# A nanobody against an S4 domain-containing protein

How can one binder satisfy a surface where small nonpolar side chains lie beside carboxylates, amides and open stretches of backbone? Covering a nonpolar group is usually favorable, but covering a polar one takes away its water, a cost that needs repaying. This is the problem posed by a site on an RNA-binding S4 domain-containing protein from Bdellovibrionota.

Target sequence: MQDFIPPKPPKSFRIVLELNRSEKRLDAVLLAAIKAQSEDLNLREITRTQYKELFKDGKILIKGQRATPSSSVAKGVTYVDILGFKNK

Starting binder, a 124-residue nanobody: QVQLVESGGGLVQAGGSLRLSCAASRYDYDLIARAWFRRAPGKEREFVAAISWNSGQTYYADSVKGRFTISRDHAKNTVSLQMNSLRPEDTAVYYCAIGDIIVPNVMPDALDYWGQGTRVTVSA

Predicted starting complex, target first:
């Protein structure tokens, strides 16, 4: 049932969120994943202001659709794509 | 409380192979991350590989990609690391760890339980 992997947008950074239970706030679980990884250290050090701007500007996508901080996240694997951060 | 026991370490010549195993004292399906780290003398622990206990998704450090393979066995409640084409630079104490967050190159402070380590020495 979880075989589909959404197309990754160009010049995006993909976080693979895997949850053991559903969570009611995307911003909290995504930030925890950003802080736990070391693949992109600039992203790891994102400020609160920068993080809020990513949501505000529609640069955090799930299945190609804009996500909000209060989006719920289901148990299982969710692909979160972050556009434009540190692409320069 | 989860107790992790590594096995399979030892002395091997460069180019050789070893298979490490990590057994947990009890299963805990809430903790989905299974990872291997290593520490060479005088260095920080570094990420080697991770696998999701649930989905089977894997992640590898660039330095081991193509040479090491992480796998899981639900029936035995074990995680294994097959290490091929070993080099002297792979010499380290290898630790298994588990936690609730699985991401690429997961930081050590994101893991909740750690084994005591098993030594791998690769001679020239």
């Amino acid at each position: 049932m979880q075989d589909f992997i959404p197309p990754k947008p160009p010049k995006s950074f993909r976080i693979v969120l895997e949850l053991n239970r559903s969570e009611k706030r995307l911003d909290a679980v995504l930030l925890a994943a950003i802080k736990a990884q070391s693949e992109d250290l600039n992203l790891r050090e994102i400020t609160r202001t920068q993080y809020k701007e990513l949501f505000k500007d529609g640069k955090i996508l799930i299945k190609g659709q804009r996500a909000t901080p209060s989006s719920s996240v289901a148990k299982g694997v969710t692909y979160v794509d972050i556009l434009g951060f540190k692409n320069k | 409380q989860v107790q992790l026991v590594e096995s399979g370490g030892g002395l091997v010549q460069a180019g050789g192979s070893l298979r490490l195993s990590c057994a947990a004292s009890r299963y805990d399906y809430d903790l989905i991350a299974r990872a291997w780290f290593r520490r060479a003398p005088g260095k920080e622990r570094e990420f080697v590989a991770a696998i999701s206990w649930n989905s089977g998704q894997t992640y590898y450090a660039d330095s081991v990609k193509g040479r090491f393979t992480i796998s899981r066995d639900h029936a035995k409640n074990t995680v294994s690391l097959q290490m091929n084409s070993l080099r002297p630079e792979d010499t380290a104490v290898y630790y298994c760890a588990i936690g609730d967050i699985i991401v690429p190159n997961v930081m050590p402070d994101a893991l909740d339980y750690w084994g005591q380590g098993t030594r791998v020495t690769v001679s020239a």

All structures and binding effects here are computed, not measured. Numbering runs sequentially along each chain, not by an antibody scheme. Each round makes one substitution in a binding loop (CDR1, CDR2 or CDR3) of the best design so far and is compared with that design. Only improvements carry forward.

## Strand and helix contacts

Problem 1. Binder Ser52, in CDR2, hydrogen-bonds to Glu18 on a target strand. Would S52Y strengthen the binder's grip?

Solution. No, it weakens the predicted grip. The variant cannot be placed reliably on the target. Tyrosine keeps a hydroxyl, but its bulky ring probably carries that group too far out to replace the serine's bond.

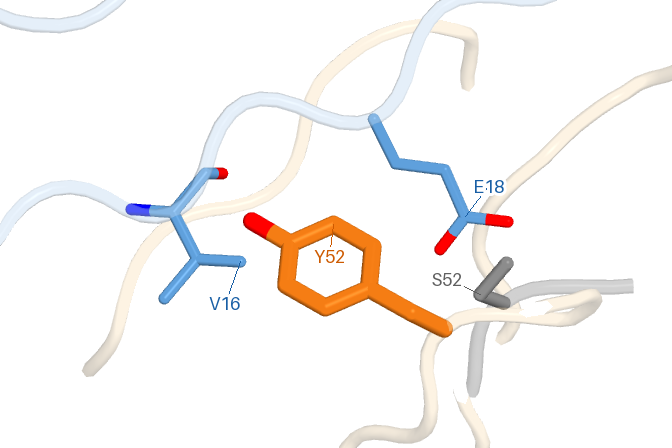
S52Y beside target Val16 and Glu18, with the old side chain gray, the new one orange and target residues blue. The close-ups each come from a single predicted structure, whose polar contacts are dashed; only those that persist from model to model count as bonds in the text.

Problem 2. Binder Val103, in CDR3, rests against target Ala33, Ala36 and Gln37 at the end of a helix. Report the expected binding outcome of V103S.

Solution. Binding is likely impaired, and no dependable model of the complex emerges. Alanine methyl groups offer a hydroxyl no partner, so serine presumably gives up nonpolar contact for little return.

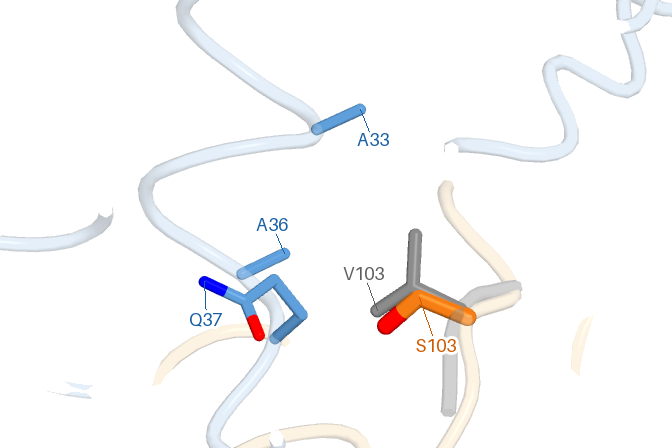
V103S with target Ala33, Ala36 and Gln37.

Problem 3. Binder Tyr29, in CDR1, makes a backbone hydrogen bond with Asn20 in a target loop. True or false: Y29S strengthens binding.

Solution. False; predicted binding is essentially unchanged, so Tyr29 stays. Serine keeps the backbone bond, while binder Asn105 gains contact with target Glu39. The aromatic ring appears to contribute little.

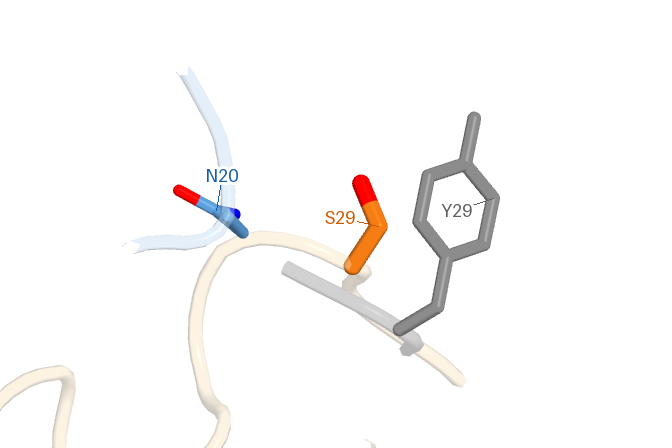
Y29S beside target Asn20.

Problem 4. Binder Asn54, in CDR2, only grazes target Glu18 and Asn20. Would N54Y tighten the binder's hold?

Solution. No, the hold is predicted to loosen. The new contacts are uncertain, but a large ring may not fit where a small amide lay beside these polar residues. Light contact need not mean spare room.

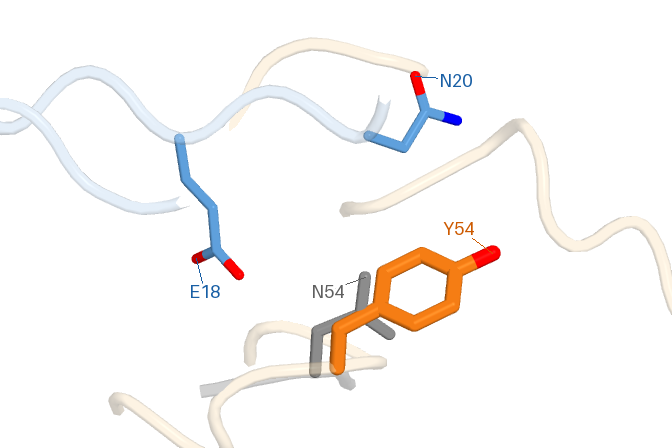
N54Y with target Glu18 and Asn20.

Problem 5. Binder Met107, in CDR3, shares a backbone-to-backbone hydrogen bond with target Ala36 and lies against Ala36, Ser38 and Arg44. What outcome is expected for M107I?

Solution. Predicted binding improves greatly, making this the best design so far. Ile107 keeps the backbone bond and the packing with target Ala36 and Arg44, though not Ser38. No added contact explains the gain; a compact, branched side chain may simply lose less freedom on binding than flexible methionine does.

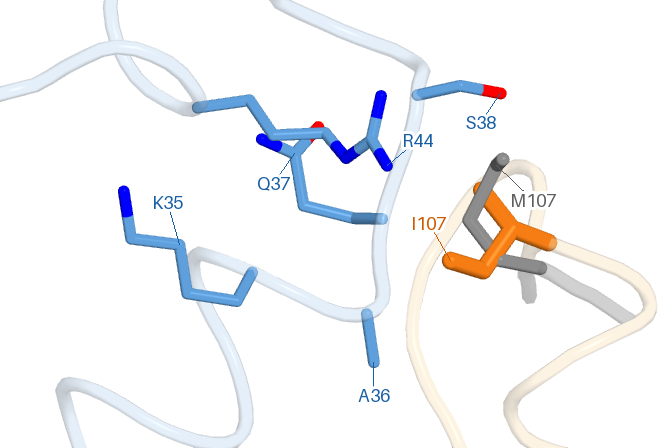
M107I with target Ala36, Ser38 and Arg44.

## Around the target's loops

Problem 6. In the design carrying Ile107, binder Tyr29 just brushes target Asn20. True or false: Y29P strengthens binding.

Solution. False; computed binding gets weaker. Pro29 makes a backbone hydrogen bond with target Asn20, and binder Ile107 and Ala110 gain contact with target Ser38 and Ala36, respectively. However, binder Asp30 loses its backbone bond to Asn20. Since serine is tolerated here, proline's restricted backbone is a likelier cause than the missing aromatic ring.

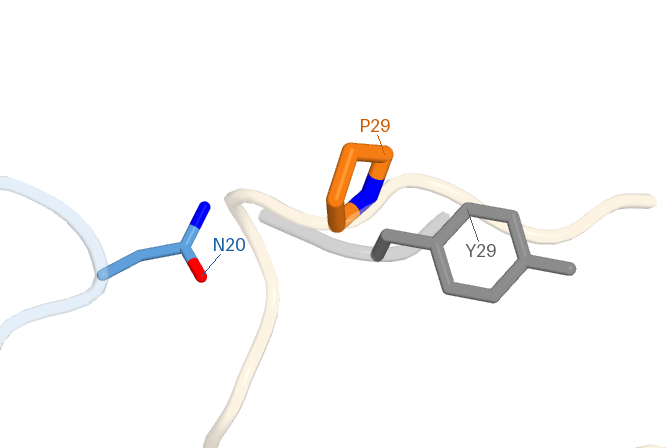
Y29P beside target Asn20.

Problem 7. Binder Asn105, in CDR3, forms backbone hydrogen bonds with target Ser38 and leans on Ser38 and Glu39. Would N105G strengthen the grip?

Solution. No, the modelled grip weakens. Gly105 retains the hydrogen bonds but loses the packing. The asparagine side chain probably matters for covering this target loop, and glycine may also slacken CDR3.

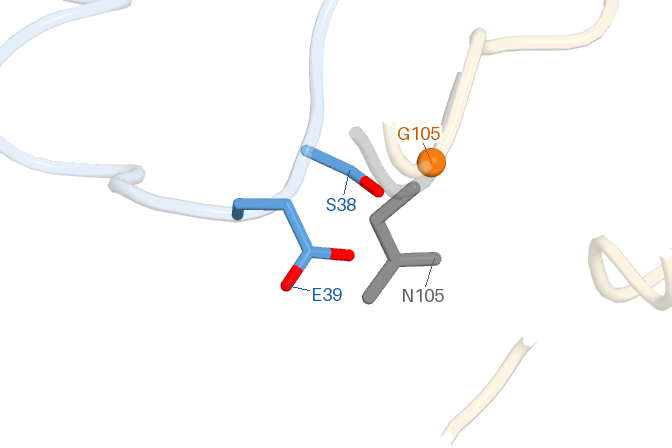
N105G with target Ser38 and Glu39.

Problem 8. Binder Ile32, in CDR1, sits against target Glu18. Report the expected effect of I32Q.

Solution. Binding is likely much impaired, with no trustworthy bound arrangement. A polar partner might seem suited to glutamate, but glutamate also has a hydrocarbon stem, which isoleucine may cover better than glutamine can.

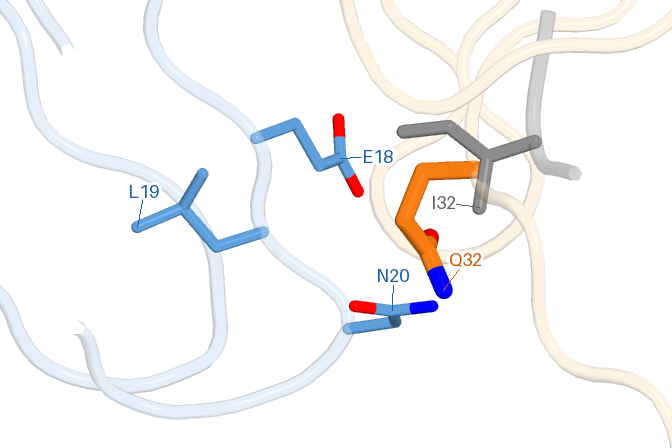
I32Q with target Glu18, Leu19 and Asn20.

Problem 9. Binder Pro104, in CDR3, touches Glu39 in a target loop. True or false: P104N strengthens binding.

Solution. True, predicted binding improves, and Asn104 joins Ile107 in the best design so far. Asparagine preserves the packing against target Glu39 and adds a hydrogen bond to it. The gain plausibly comes from the amide, which can donate a hydrogen bond where proline cannot.

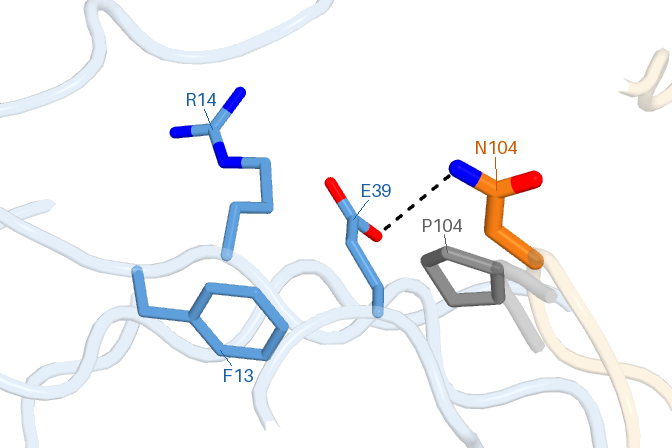
P104N with target Phe13, Arg14 and Glu39.

## The polar patch at target Glu18 and Asn20

Problem 10. Binder Ser52 still hydrogen-bonds to target Glu18. Would S52G give a firmer hold?

Solution. No, the predicted hold is far weaker, and the binder's placement becomes uncertain. Glycine removes the hydroxyl altogether. Together with S52Y, this suggests that the position needs a hydrogen-bond donor on a short side chain.

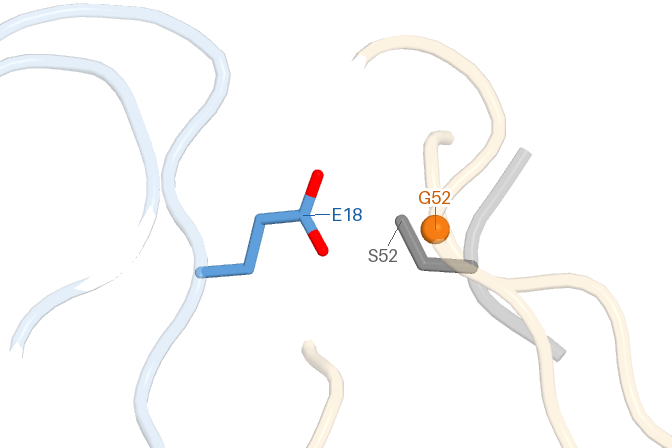
S52G beside target Glu18.

Problem 11. Binder Asp30, in CDR1, has a backbone hydrogen bond with target Asn20. How is D30N expected to compare with the best design so far?

Solution. Binding is likely comparable, so Asp30 stays. Asn30 keeps the backbone bond and adds a hydrogen bond to target Asn20, which may merely replace one made to water. The negative charge seems dispensable.

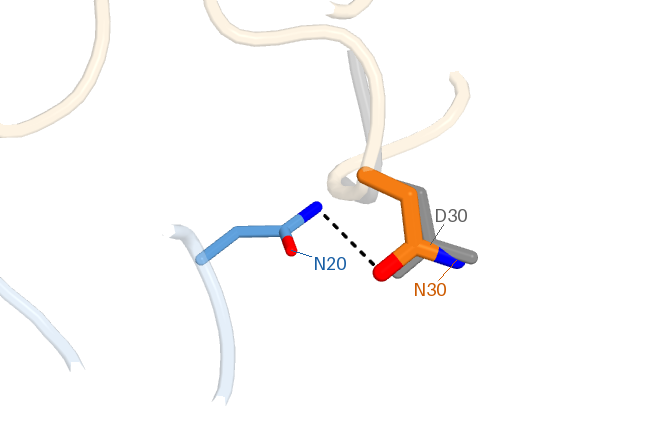
D30N beside target Asn20.

## CDR3 at the end of the helix

Problem 12. Binder Val103 remains nestled against target Ala33, Ala36 and Gln37. True or false: V103E strengthens binding.

Solution. False; predicted binding gets far weaker, and no convincing complex is found. Burying a carboxylate against alanines would strip away its water without supplying a countercharge. As with serine, polarity appears to suit this patch poorly.

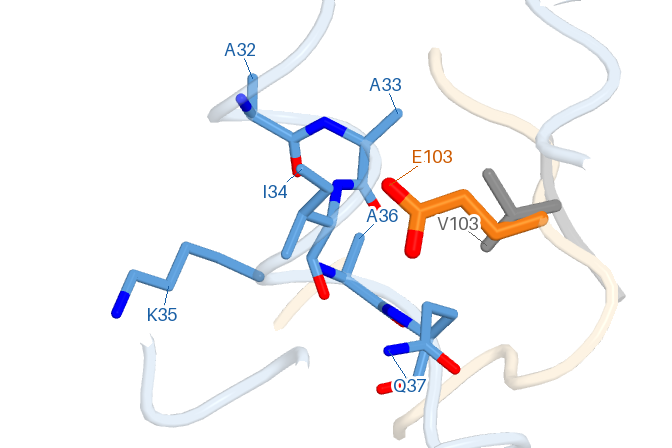
V103E laid onto the earlier design's pose, with target Ala33, Ala36 and Gln37.

Problem 13. Binder Asn105, now next to Asn104, keeps its backbone bonds to target Ser38 and its packing with Ser38 and Glu39. Would N105G strengthen the grip in this setting?

Solution. No, the computed grip weakens greatly, and this time the bound geometry is unresolved. With no proline next door to stiffen it, CDR3 may tolerate a flexible glycine even less well.

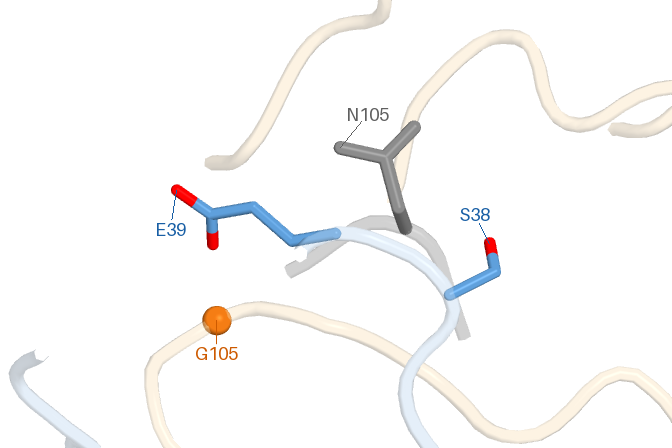
N105G laid onto the earlier design's pose, with target Ser38 and Glu39.

Problem 14. Binder Ile107 bonds backbone to backbone with target Ala36 and, in this design, contacts Ala36, Ser38 and Arg44. Report the expected outcome of I107G.

Solution. Binding is likely severely impaired. The backbone bond survives, but the residue's packing vanishes. Binder Ile101 loses target Ala36 and gains Leu17, binder Tyr59 meets target Val16, and binder Ile102 forms a backbone bond with target Glu18. These shifts suggest that the isoleucine side chain holds CDR3 in place, and that the new contacts are poor compensation.

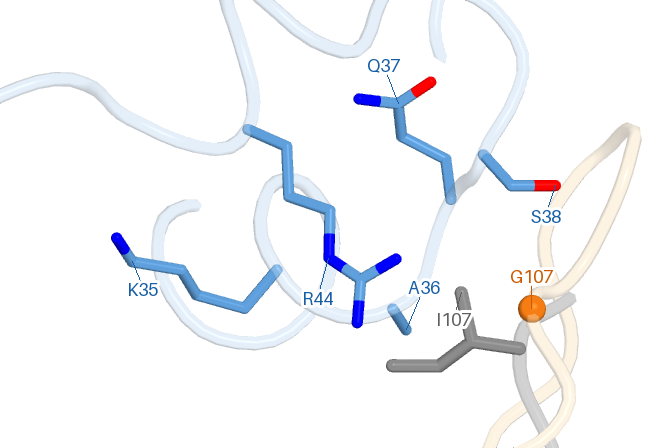
I107G with target Ala36, Ser38 and Arg44.

## Across the strands and the helix edge

Problem 15. Binder Asp30 still meets target Asn20 through a backbone hydrogen bond. True or false: D30P strengthens binding.

Solution. False; modelled binding gets much weaker, leaving no reliable contacts to inspect. Because asparagine is tolerated, lost charge is an unlikely cause. Proline lacks a backbone NH and restricts the chain, either of which could disrupt the approach to target Asn20.

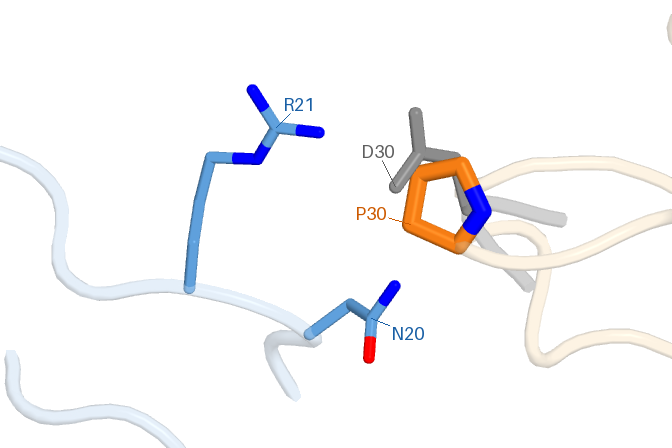
D30P with target Asn20 and Arg21.

Problem 16. Binder Gln57, in CDR2, makes only glancing contact with Val16, Glu18, Val77 and Tyr79 on the target's strands. Would Q57I strengthen the grip?

Solution. Yes, it strengthens predicted binding, and Ile57 is carried forward with Asn104 and Ile107. Isoleucine settles against target Val77, probably turning a loose polar approach into a useful hydrophobic contact.

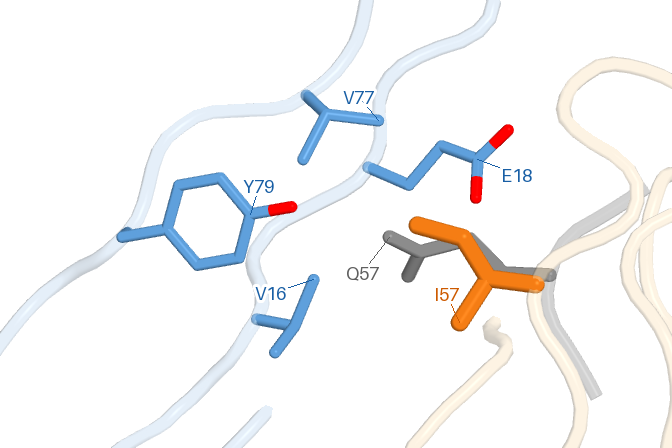
Q57I with target Val16, Glu18, Val77 and Tyr79.

Problem 17. Binder Ile32 now lies against both Glu18 and Asn20 of the target. What binding outcome is expected for I32R?

Solution. Binding is likely far poorer, and the variant has no well-defined position on the target. Arginine could in principle pair with glutamate, but this result and I32Q both point to a need for compact, nonpolar bulk.

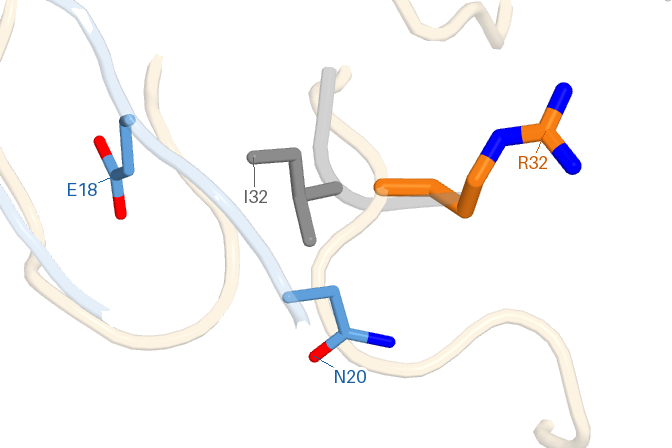
I32R laid onto the earlier design's pose, with target Glu18 and Asn20.

Problem 18. Binder Ile107 keeps its backbone bond with target Ala36 and presses against Ala36 and Ser38. True or false: I107W strengthens binding.

Solution. False; predicted binding falls sharply. Trp107 keeps the backbone bond and touches target Ser38 and Arg44, but no longer packs against Ala36. Binder Asn105 also loses its packing with target Ser38. The indole seems too large to sit closely without disturbing its neighbors.

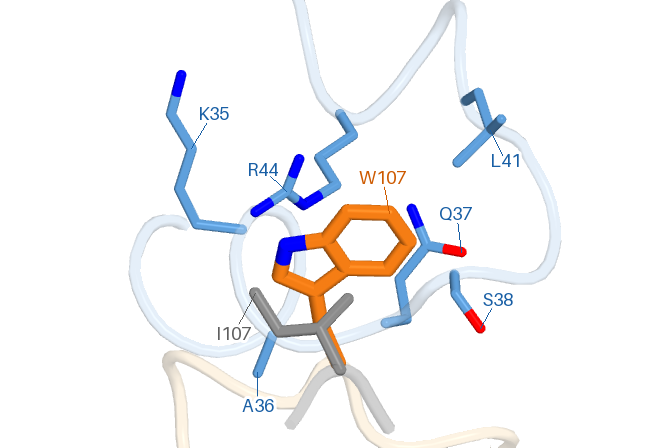
I107W with target Ala36, Ser38, Leu41 and Arg44.

## The whole interface

The best design overall combines Q57I, P104N and M107I. It is predicted to bind far better than the starting nanobody, and its interface is modelled with confidence.

Final sequence: QVQLVESGGGLVQAGGSLRLSCAASRYDYDLIARAWFRRAPGKEREFVAAISWNSGITYYADSVKGRFTISRDHAKNTVSLQMNSLRPEDTAVYYCAIGDIIVNNVIPDALDYWGQGTRVTVSA

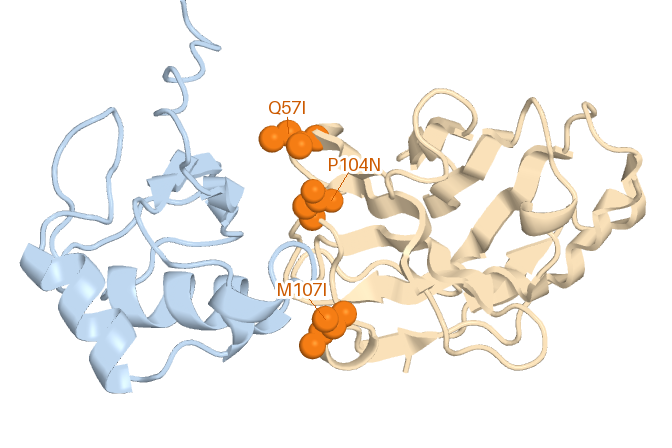
The final complex, with the target pale blue, the binder pale orange and the side chains that differ from the start as orange spheres.

At the target's helix and the loop after it, the predictions favor medium-sized, branched nonpolar side chains: binder Val103 over target Ala33 and Ala36, and binder Ile107 against Ala36. Between them, they favor asparagine at binder position 104 to hydrogen-bond with target Glu39, and at 105 to add packing to the backbone bonds with target Ser38.

On the strands, they favor isoleucine at binder positions 32 and 57, against target Glu18 and Val77 respectively. Small polar side chains suit binder positions 52 and 54, where serine bonds to target Glu18 and, in the final model, asparagine bonds to target Asn20. Binder positions 29 and 30 accept some variation when their backbone bonds to that Asn20 survive.

The predictions disfavor proline at binder positions 29 and 30, polar or charged side chains at 32 and 103, glycine at 52, 105 and 107, and large aromatic rings at 52, 54 and 107.